The target is a hydrolase from Bacillota: MDTFMEAYFRELSLKCVSLGFEPRSLVHAVLVGVEAMQNNDGSLSNEERFFQAAGEVIGQGIRDHKPVFREFYLNEFHRVKDEAVQPTPLAAQCIAALKEKGYQLVLATNAIFPREGILARMAWAGLQPEDFALITTYEEFSYAKPNLGYYREILLRIGKQPQDCLMVGNDVTEDMCAAELGMDTFLITDCLINKDNVDISQFTHGTLADFYHYALALPVVGH

The starting design is a 63-residue minibinder: MDLGNSGLYGEEDLEITPAEFKAEFDAEMDKGEDDSLETVFAALRRVVRRAKARRRARVAARQ

The binder's two helices lie against a helical face of the target, where Phe9, Val27 and Leu31 offer nonpolar surface beside Arg24 and His28. The binder also reaches a target loop running from Cys191 to Asn197, and its long N-terminal tail extends farther across the surface. All structures and outcomes here are computed, with nothing measured in a laboratory.

## Mutant 1: position 2

Problem: What is the expected effect of asparagine in place of Asp2?

Solution: No appreciable effect is expected. This tail residue trades a salt bridge with target Lys145 and a like-charge approach to Asp175 for hydrogen bonds to both. The lost attraction and relieved repulsion may cancel, and Asp2 stays.

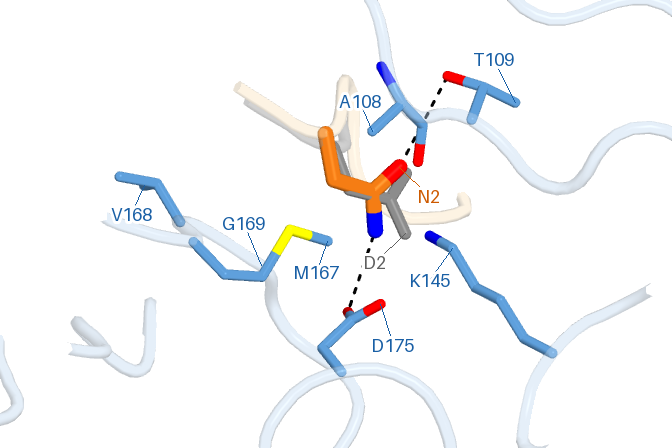
Asparagine (orange) in place of Asp2 (gray), with target residues in blue, including Lys145 and Asp175. The close-ups each come from a single predicted structure, whose polar contacts are dashed; the description keeps to bonds found in a majority of the models.

## Mutant 2: position 9

Problem: Is there any binding benefit from arginine in place of Tyr9?

Solution: Neither benefit nor harm is predicted. The tail loses backbone hydrogen bonds to target Val85 and Gln86 and brings a positive charge near target Arg121. These contacts do not explain the tolerance. Tyr9 stays.

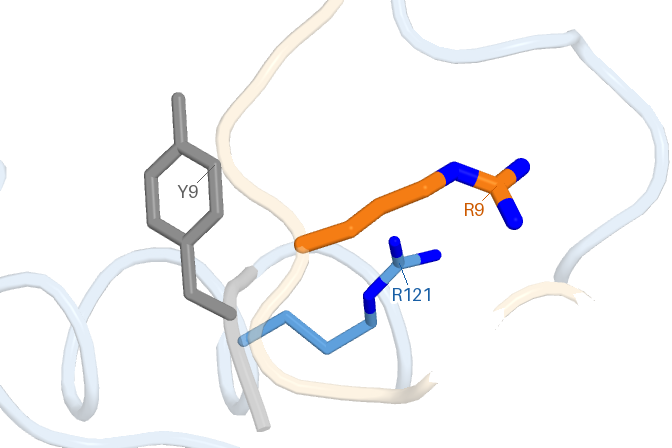
Arginine in place of Tyr9 near target Arg121, with the old binder overlaid on the new pose.

## Mutant 3: position 25

Problem: Does serine in place of Phe25 damage the interface?

Solution: No, predicted binding holds. From the first helix, phenylalanine rests on target Arg24, Val27 and His28, while serine reaches only Arg24. The binder shifts and its Ile16 meets target Met5, which may compensate. Phe25 stays.

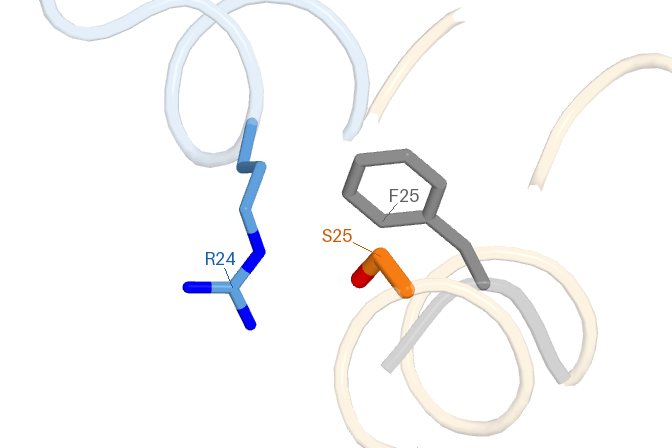
Serine in place of Phe25 beside target Arg24, with the old binder overlaid on the new pose.

## Mutant 4: position 55

Problem: How should tyrosine in place of Arg55 affect binding?

Solution: It is expected to enhance binding. Arginine, on the second helix, only grazes target Leu192, whereas tyrosine hydrogen-bonds to its backbone. Binder Glu15 and Arg58 also gain hydrogen bonds to the backbone of target Asn194, and binder Glu20 pairs with target Lys195. A firmer hold on this loop plausibly explains the gain, and this mutant becomes the working design.

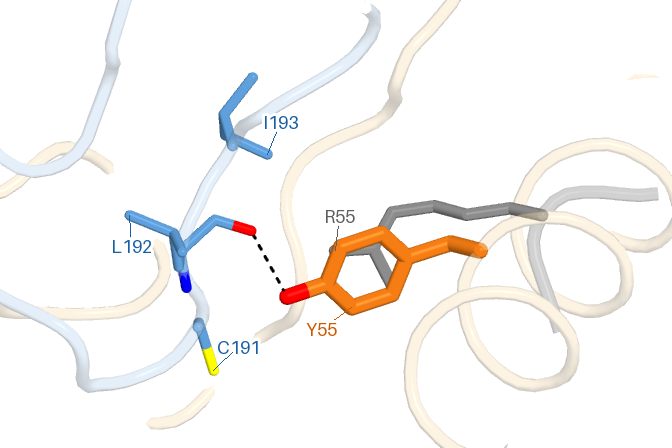
Tyrosine in place of Arg55, with target Cys191, Leu192 and Ile193.

## Mutant 5: positions 5 and 9

Problem: Is anything gained from tyrosine in place of Asn5 with phenylalanine in place of Tyr9?

Solution: No gain or loss is predicted. Position 5 exchanges a hydrogen bond to target Arg121 for backbone pairing with Val106, Ala108 and Thr109. The ring at position 9 keeps target Arg121 and Ala125 and adds Thr109 and Met122. The pose shifts and binder Met1 is displaced, so the tail may simply be trading contacts. Neither substitution is kept.

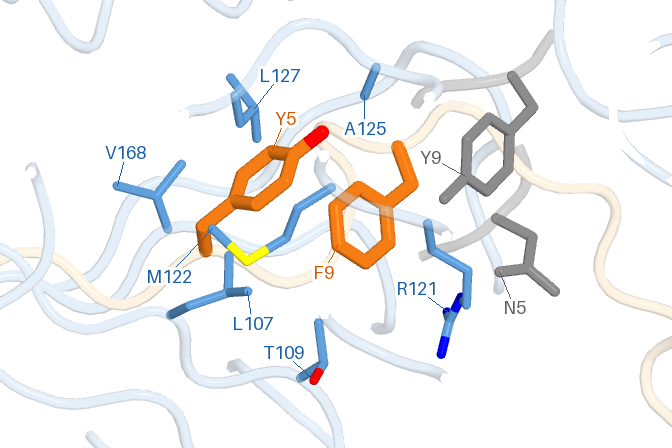
Tyrosine in place of Asn5 and phenylalanine in place of Tyr9, overlaid with the old binder, near target Thr109, Arg121 and Ala125.

## Mutant 6: position 5

Problem: Does tryptophan in place of Asn5 harm the interface?

Solution: No, binding is expected to hold. A hydrogen bond to target Arg121 gives way to nonpolar contact with Ala91, apparently an even exchange. Asn5 stays.

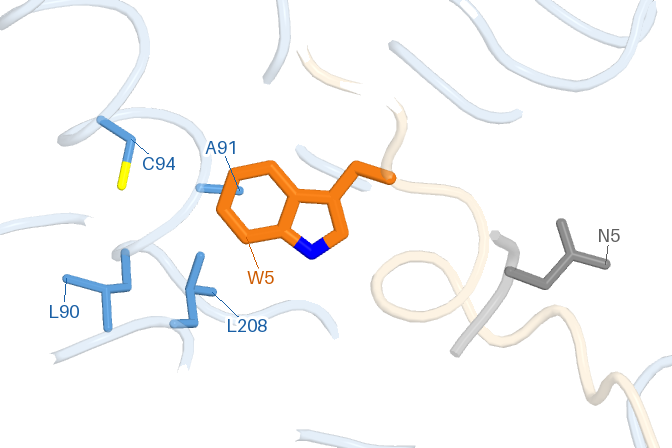
Tryptophan in place of Asn5, overlaid with the old binder, near target Leu90, Ala91 and Cys94.

## Mutant 7: position 17

Problem: What should tryptophan in place of Thr17 do to binding?

Solution: It is expected to diminish binding. Just before the first helix, threonine brushes target Lys195, and tryptophan lies more fully against it. The added contact does not explain the decline, though threonine may be better at capping the helix. Thr17 stays.

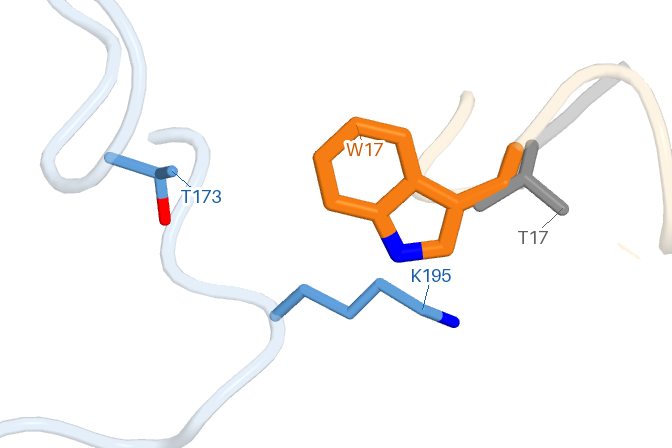
Tryptophan in place of Thr17, with target Thr173 and Lys195.

## Mutant 8: positions 3 and 12

Problem: Does binding benefit from glutamate in place of Leu3 with aspartate in place of Glu12?

Solution: No, the pair is a predicted liability. Leu3 makes only glancing contacts in the working design. In a shifted pose, glutamate pairs with the backbone of target Val106 and lies against Leu98 and Leu166. Position 12, previously without a steady partner, forms a salt bridge with target Arg121. Placing a charge among leucines may be costly, but neither substitution is tested alone. Both are dropped.

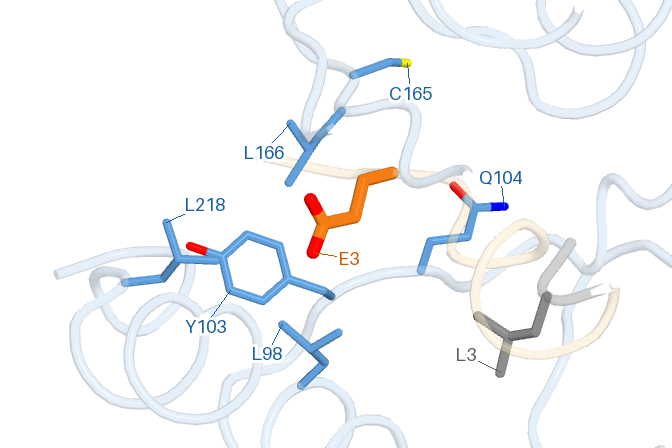
Glutamate in place of Leu3, overlaid with the old binder, near target Leu98, Tyr103 and Leu166.

## Mutant 9: positions 1 and 25

Problem: Is the interface damaged by tyrosine in place of Met1 with serine in place of Phe25?

Solution: Yes, predicted binding suffers greatly. Position 1 keeps its backbone hydrogen bonds but exchanges target Val168 and Phe211 for Leu127. Serine again loses target Val27 and His28, and the pose moves. Since serine alone is tolerated in the starting design, suspicion falls on the tyrosine or the combination. Neither is kept.

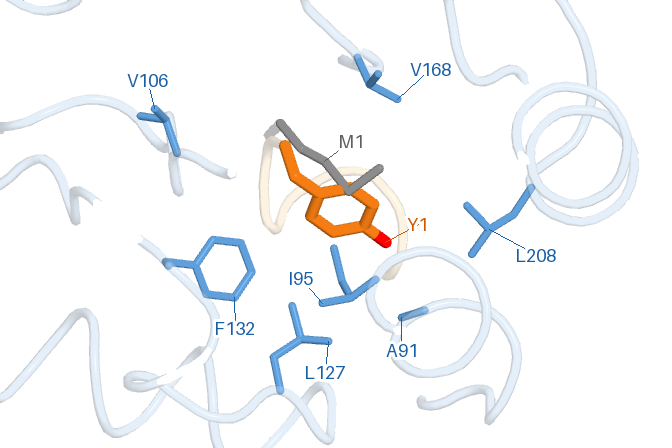
Tyrosine in place of Met1, with target Ile95, Val106, Leu127 and Val168.

## Mutant 10: position 15

Problem: What effect is expected from tryptophan in place of Glu15?

Solution: Weaker binding is expected. Tryptophan still touches target Ile193 and Lys195 but loses the tail's hydrogen bond to the backbone of Asn194. Binder Glu20 and Arg58 also lose polar links to that loop, suggesting that bulk cannot replace this network. Glu15 stays.

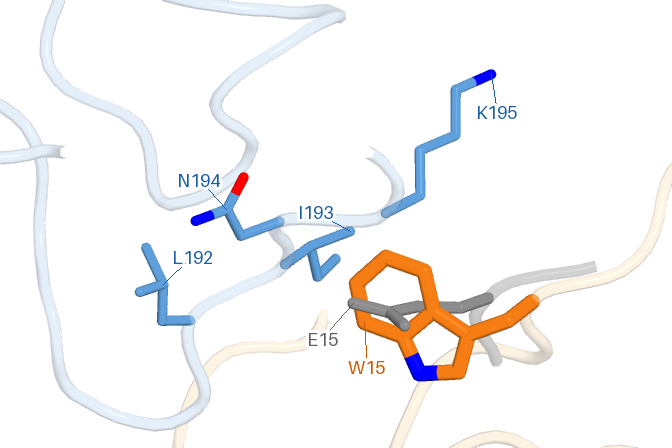
Tryptophan in place of Glu15, with target Ile193, Asn194 and Lys195.

## Mutant 11: position 14

Problem: Is there any advantage to methionine in place of Leu14?

Solution: None is predicted, nor any harm. Both side chains reach from the tail to target Met5, a contact that seems to accept either medium-sized nonpolar residue. Leu14 stays.

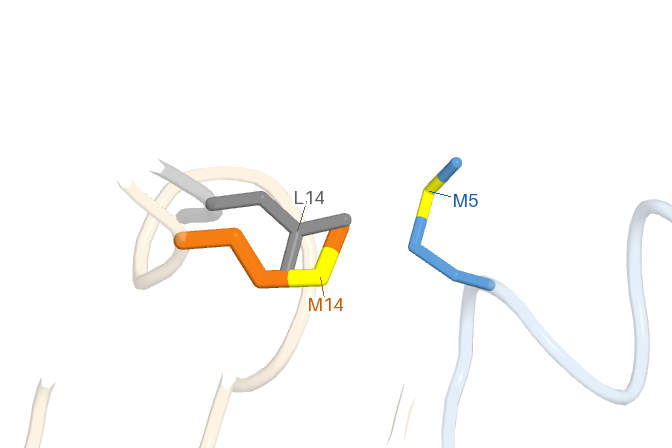
Methionine in place of Leu14, with target Met5.

## Mutant 12: position 6

Problem: Does phenylalanine in place of Ser6 weaken the interface?

Solution: No, modelled binding is about the same. Serine skims target Asn170 and Cys191, while phenylalanine settles against Ala91, Leu127 and Leu208. Binder Arg58 loses hydrogen bonds to the target loop, perhaps offsetting the new packing. Ser6 stays.

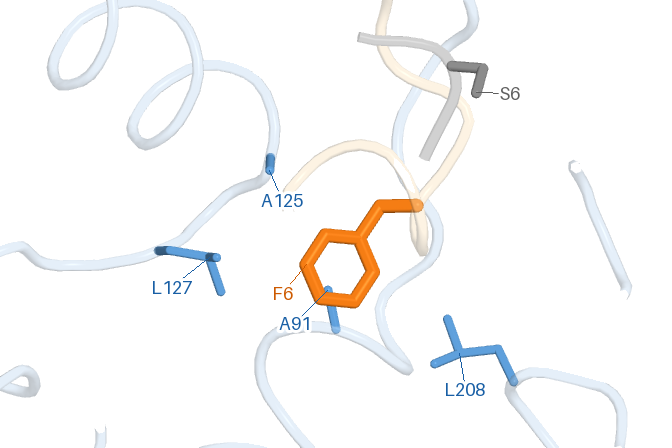
Phenylalanine in place of Ser6, overlaid with the old binder, near target Ala91, Leu127 and Leu208.

## Mutant 13: position 13

Problem: How is proline in place of Asp13 expected to affect binding?

Solution: It is expected to strengthen binding. Proline keeps the contact with target Ile193 and adds Cys191, while binder Leu8 and Glu11 gain hydrogen bonds to the backbones of target Thr88 and Phe4, respectively. Its uncharged ring may suit these neighbours and stiffen the tail. Pro13 joins the working design.

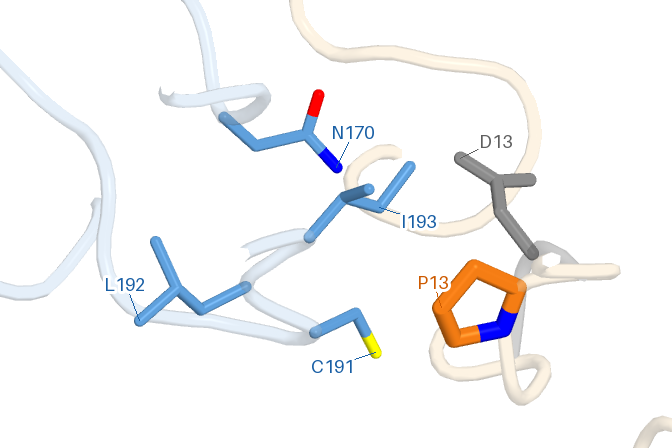
Proline in place of Asp13, with target Asn170, Cys191 and Ile193.

## Mutant 14: positions 26 and 44

Problem: Is there any benefit from glutamate in place of Asp26 with isoleucine in place of Leu44?

Solution: Yes, a benefit is predicted. On the first helix, the longer glutamate keeps the salt bridge to target Arg24 and also hydrogen-bonds to His28. On the second, isoleucine covers target Phe9 and Val27 as leucine does. Although the contacts change more at position 26, the two effects cannot be separated. Both are carried forward.

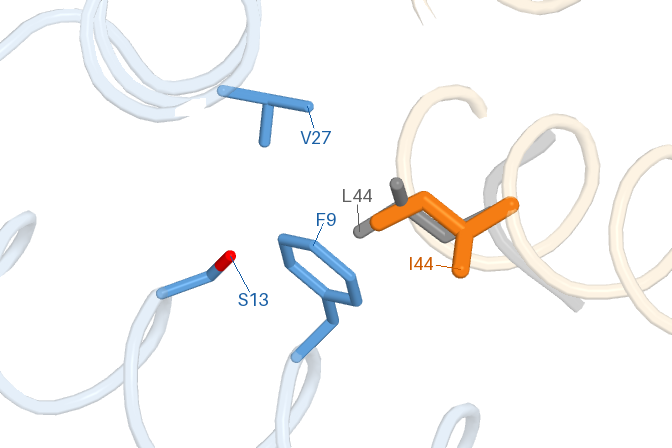
Isoleucine in place of Leu44, with target Phe9, Ser13 and Val27.

## Mutant 15: positions 3 and 22

Problem: Does the interface suffer with phenylalanine in place of Leu3 and leucine in place of Lys22?

Solution: No, predicted binding improves. Position 3 moves from target Leu107 and Leu127 to Met5, and binder Met1 relocates to target Tyr8, Val34 and Phe113. On the first helix, Leu22 keeps target His28 and Leu31 but gives up Val32 and the salt bridge to Glu35. Better nonpolar packing may be responsible, though neither substitution can be credited alone. Both enter the working design.

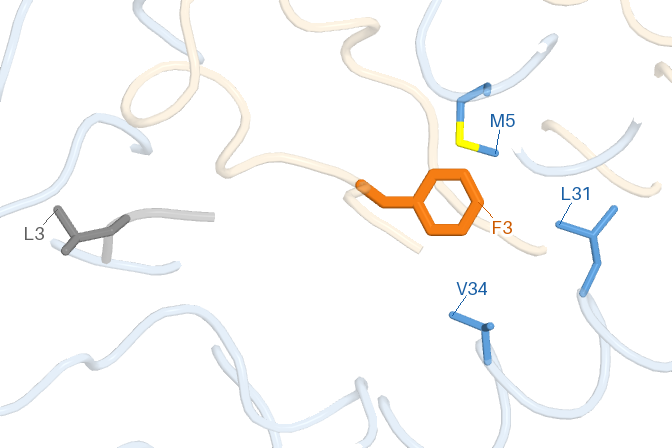
Phenylalanine in place of Leu3, overlaid with the old binder, near target Met5, Leu31 and Val34.

## Mutant 16: positions 9 and 25

Problem: What is expected of valine in place of Tyr9 with arginine in place of Phe25?

Solution: Much weaker binding is expected. In the working design, Tyr9 lies against target Arg121 and Ala125, and Phe25 against target Arg24 and Val27. The mutant cannot be placed reliably, so its contacts are unknown. Repulsion from target Arg24 is one possible cause, but both positions tolerate other substitutions and neither change is isolated. Both are dropped.

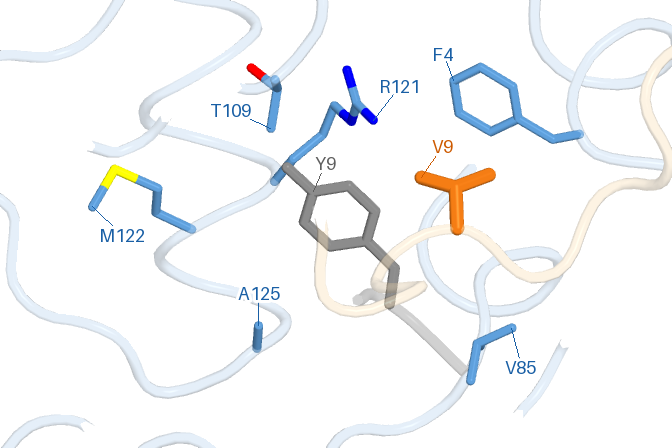
Valine in place of Tyr9, with target Val85, Arg121 and Ala125.

## Mutant 17: position 29

Problem: Does binding gain from glutamine in place of Met29?

Solution: No, it is a large predicted liability. This first-helix position still touches target Arg24 and even adds a hydrogen bond involving the backbone, so local contacts do not explain the loss. Farther away, binder Met1 leaves target Tyr8, Val34 and Phe113 and returns to Val106 and Ala108, which may contribute. Met29 stays.

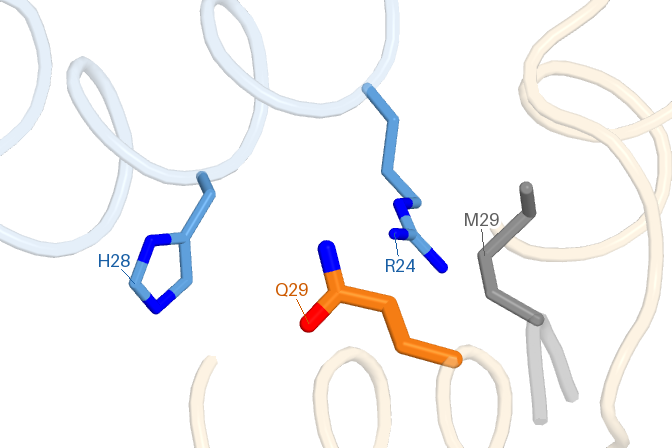
Glutamine in place of Met29, with target Arg24 and His28.

## Mutant 18: position 19

Problem: Does histidine in place of Ala19 damage the interface?

Solution: No, predicted binding holds. Near the start of the first helix, histidine keeps contact with target Glu35 but loses alanine's backbone hydrogen bond to it, apparently at little cost. Ala19 stays.

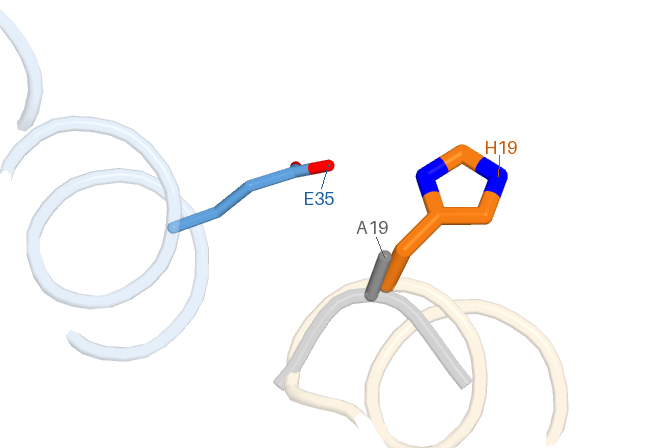
Histidine in place of Ala19, with target Glu35.

## What the target favors

The best design is mutant 15, predicted to bind far better than the start, with Phe3, Pro13, Leu22, Glu26, Ile44 and Tyr55: MDFGNSGLYGEEPLEITPAEFLAEFEAEMDKGEDDSLETVFAAIRRVVRRAKARYRARVAARQ

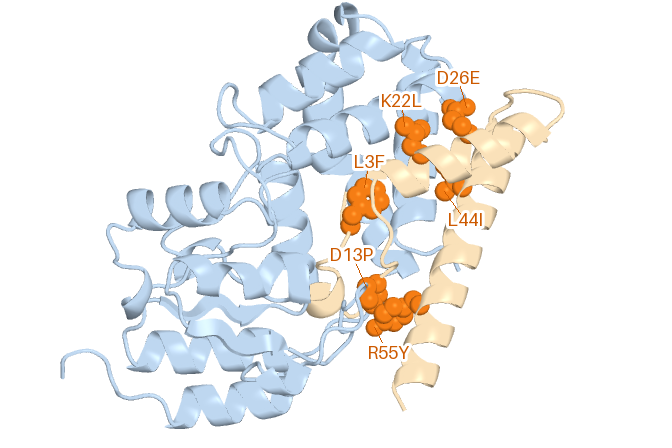
The final complex, with the target pale blue, the binder pale orange and side chains that differ from the start as orange spheres.

The predictions favor a nonpolar helical face edged with acids. Binder Phe21, Leu22, Phe25 and Ile44 cover the target patch around Phe9, Val27 and Leu31, and binder Leu37, Val40 and Phe41, never varied, extend that face. Target Arg24 is met by binder Glu26, Asp30 and Asp35, together with Met29, where methionine is strongly preferred to glutamine.

At the target loop from Cys191 to Asn197, the predictions favor proline at binder position 13 and polar links from binder Glu15, Glu20, Tyr55 and Arg58, mostly to the target's backbone. The tip of the tail changes partners readily, so its placement is less certain, but the best design has nonpolar residues at positions 1 and 3.

The predictions argue against tryptophan at binder position 15 or 17, and against the binder pairs Glu3 with Asp12, Tyr1 with Ser25, and Val9 with Arg25. Extra aromatic bulk at position 5 or 6 brings no predicted gain.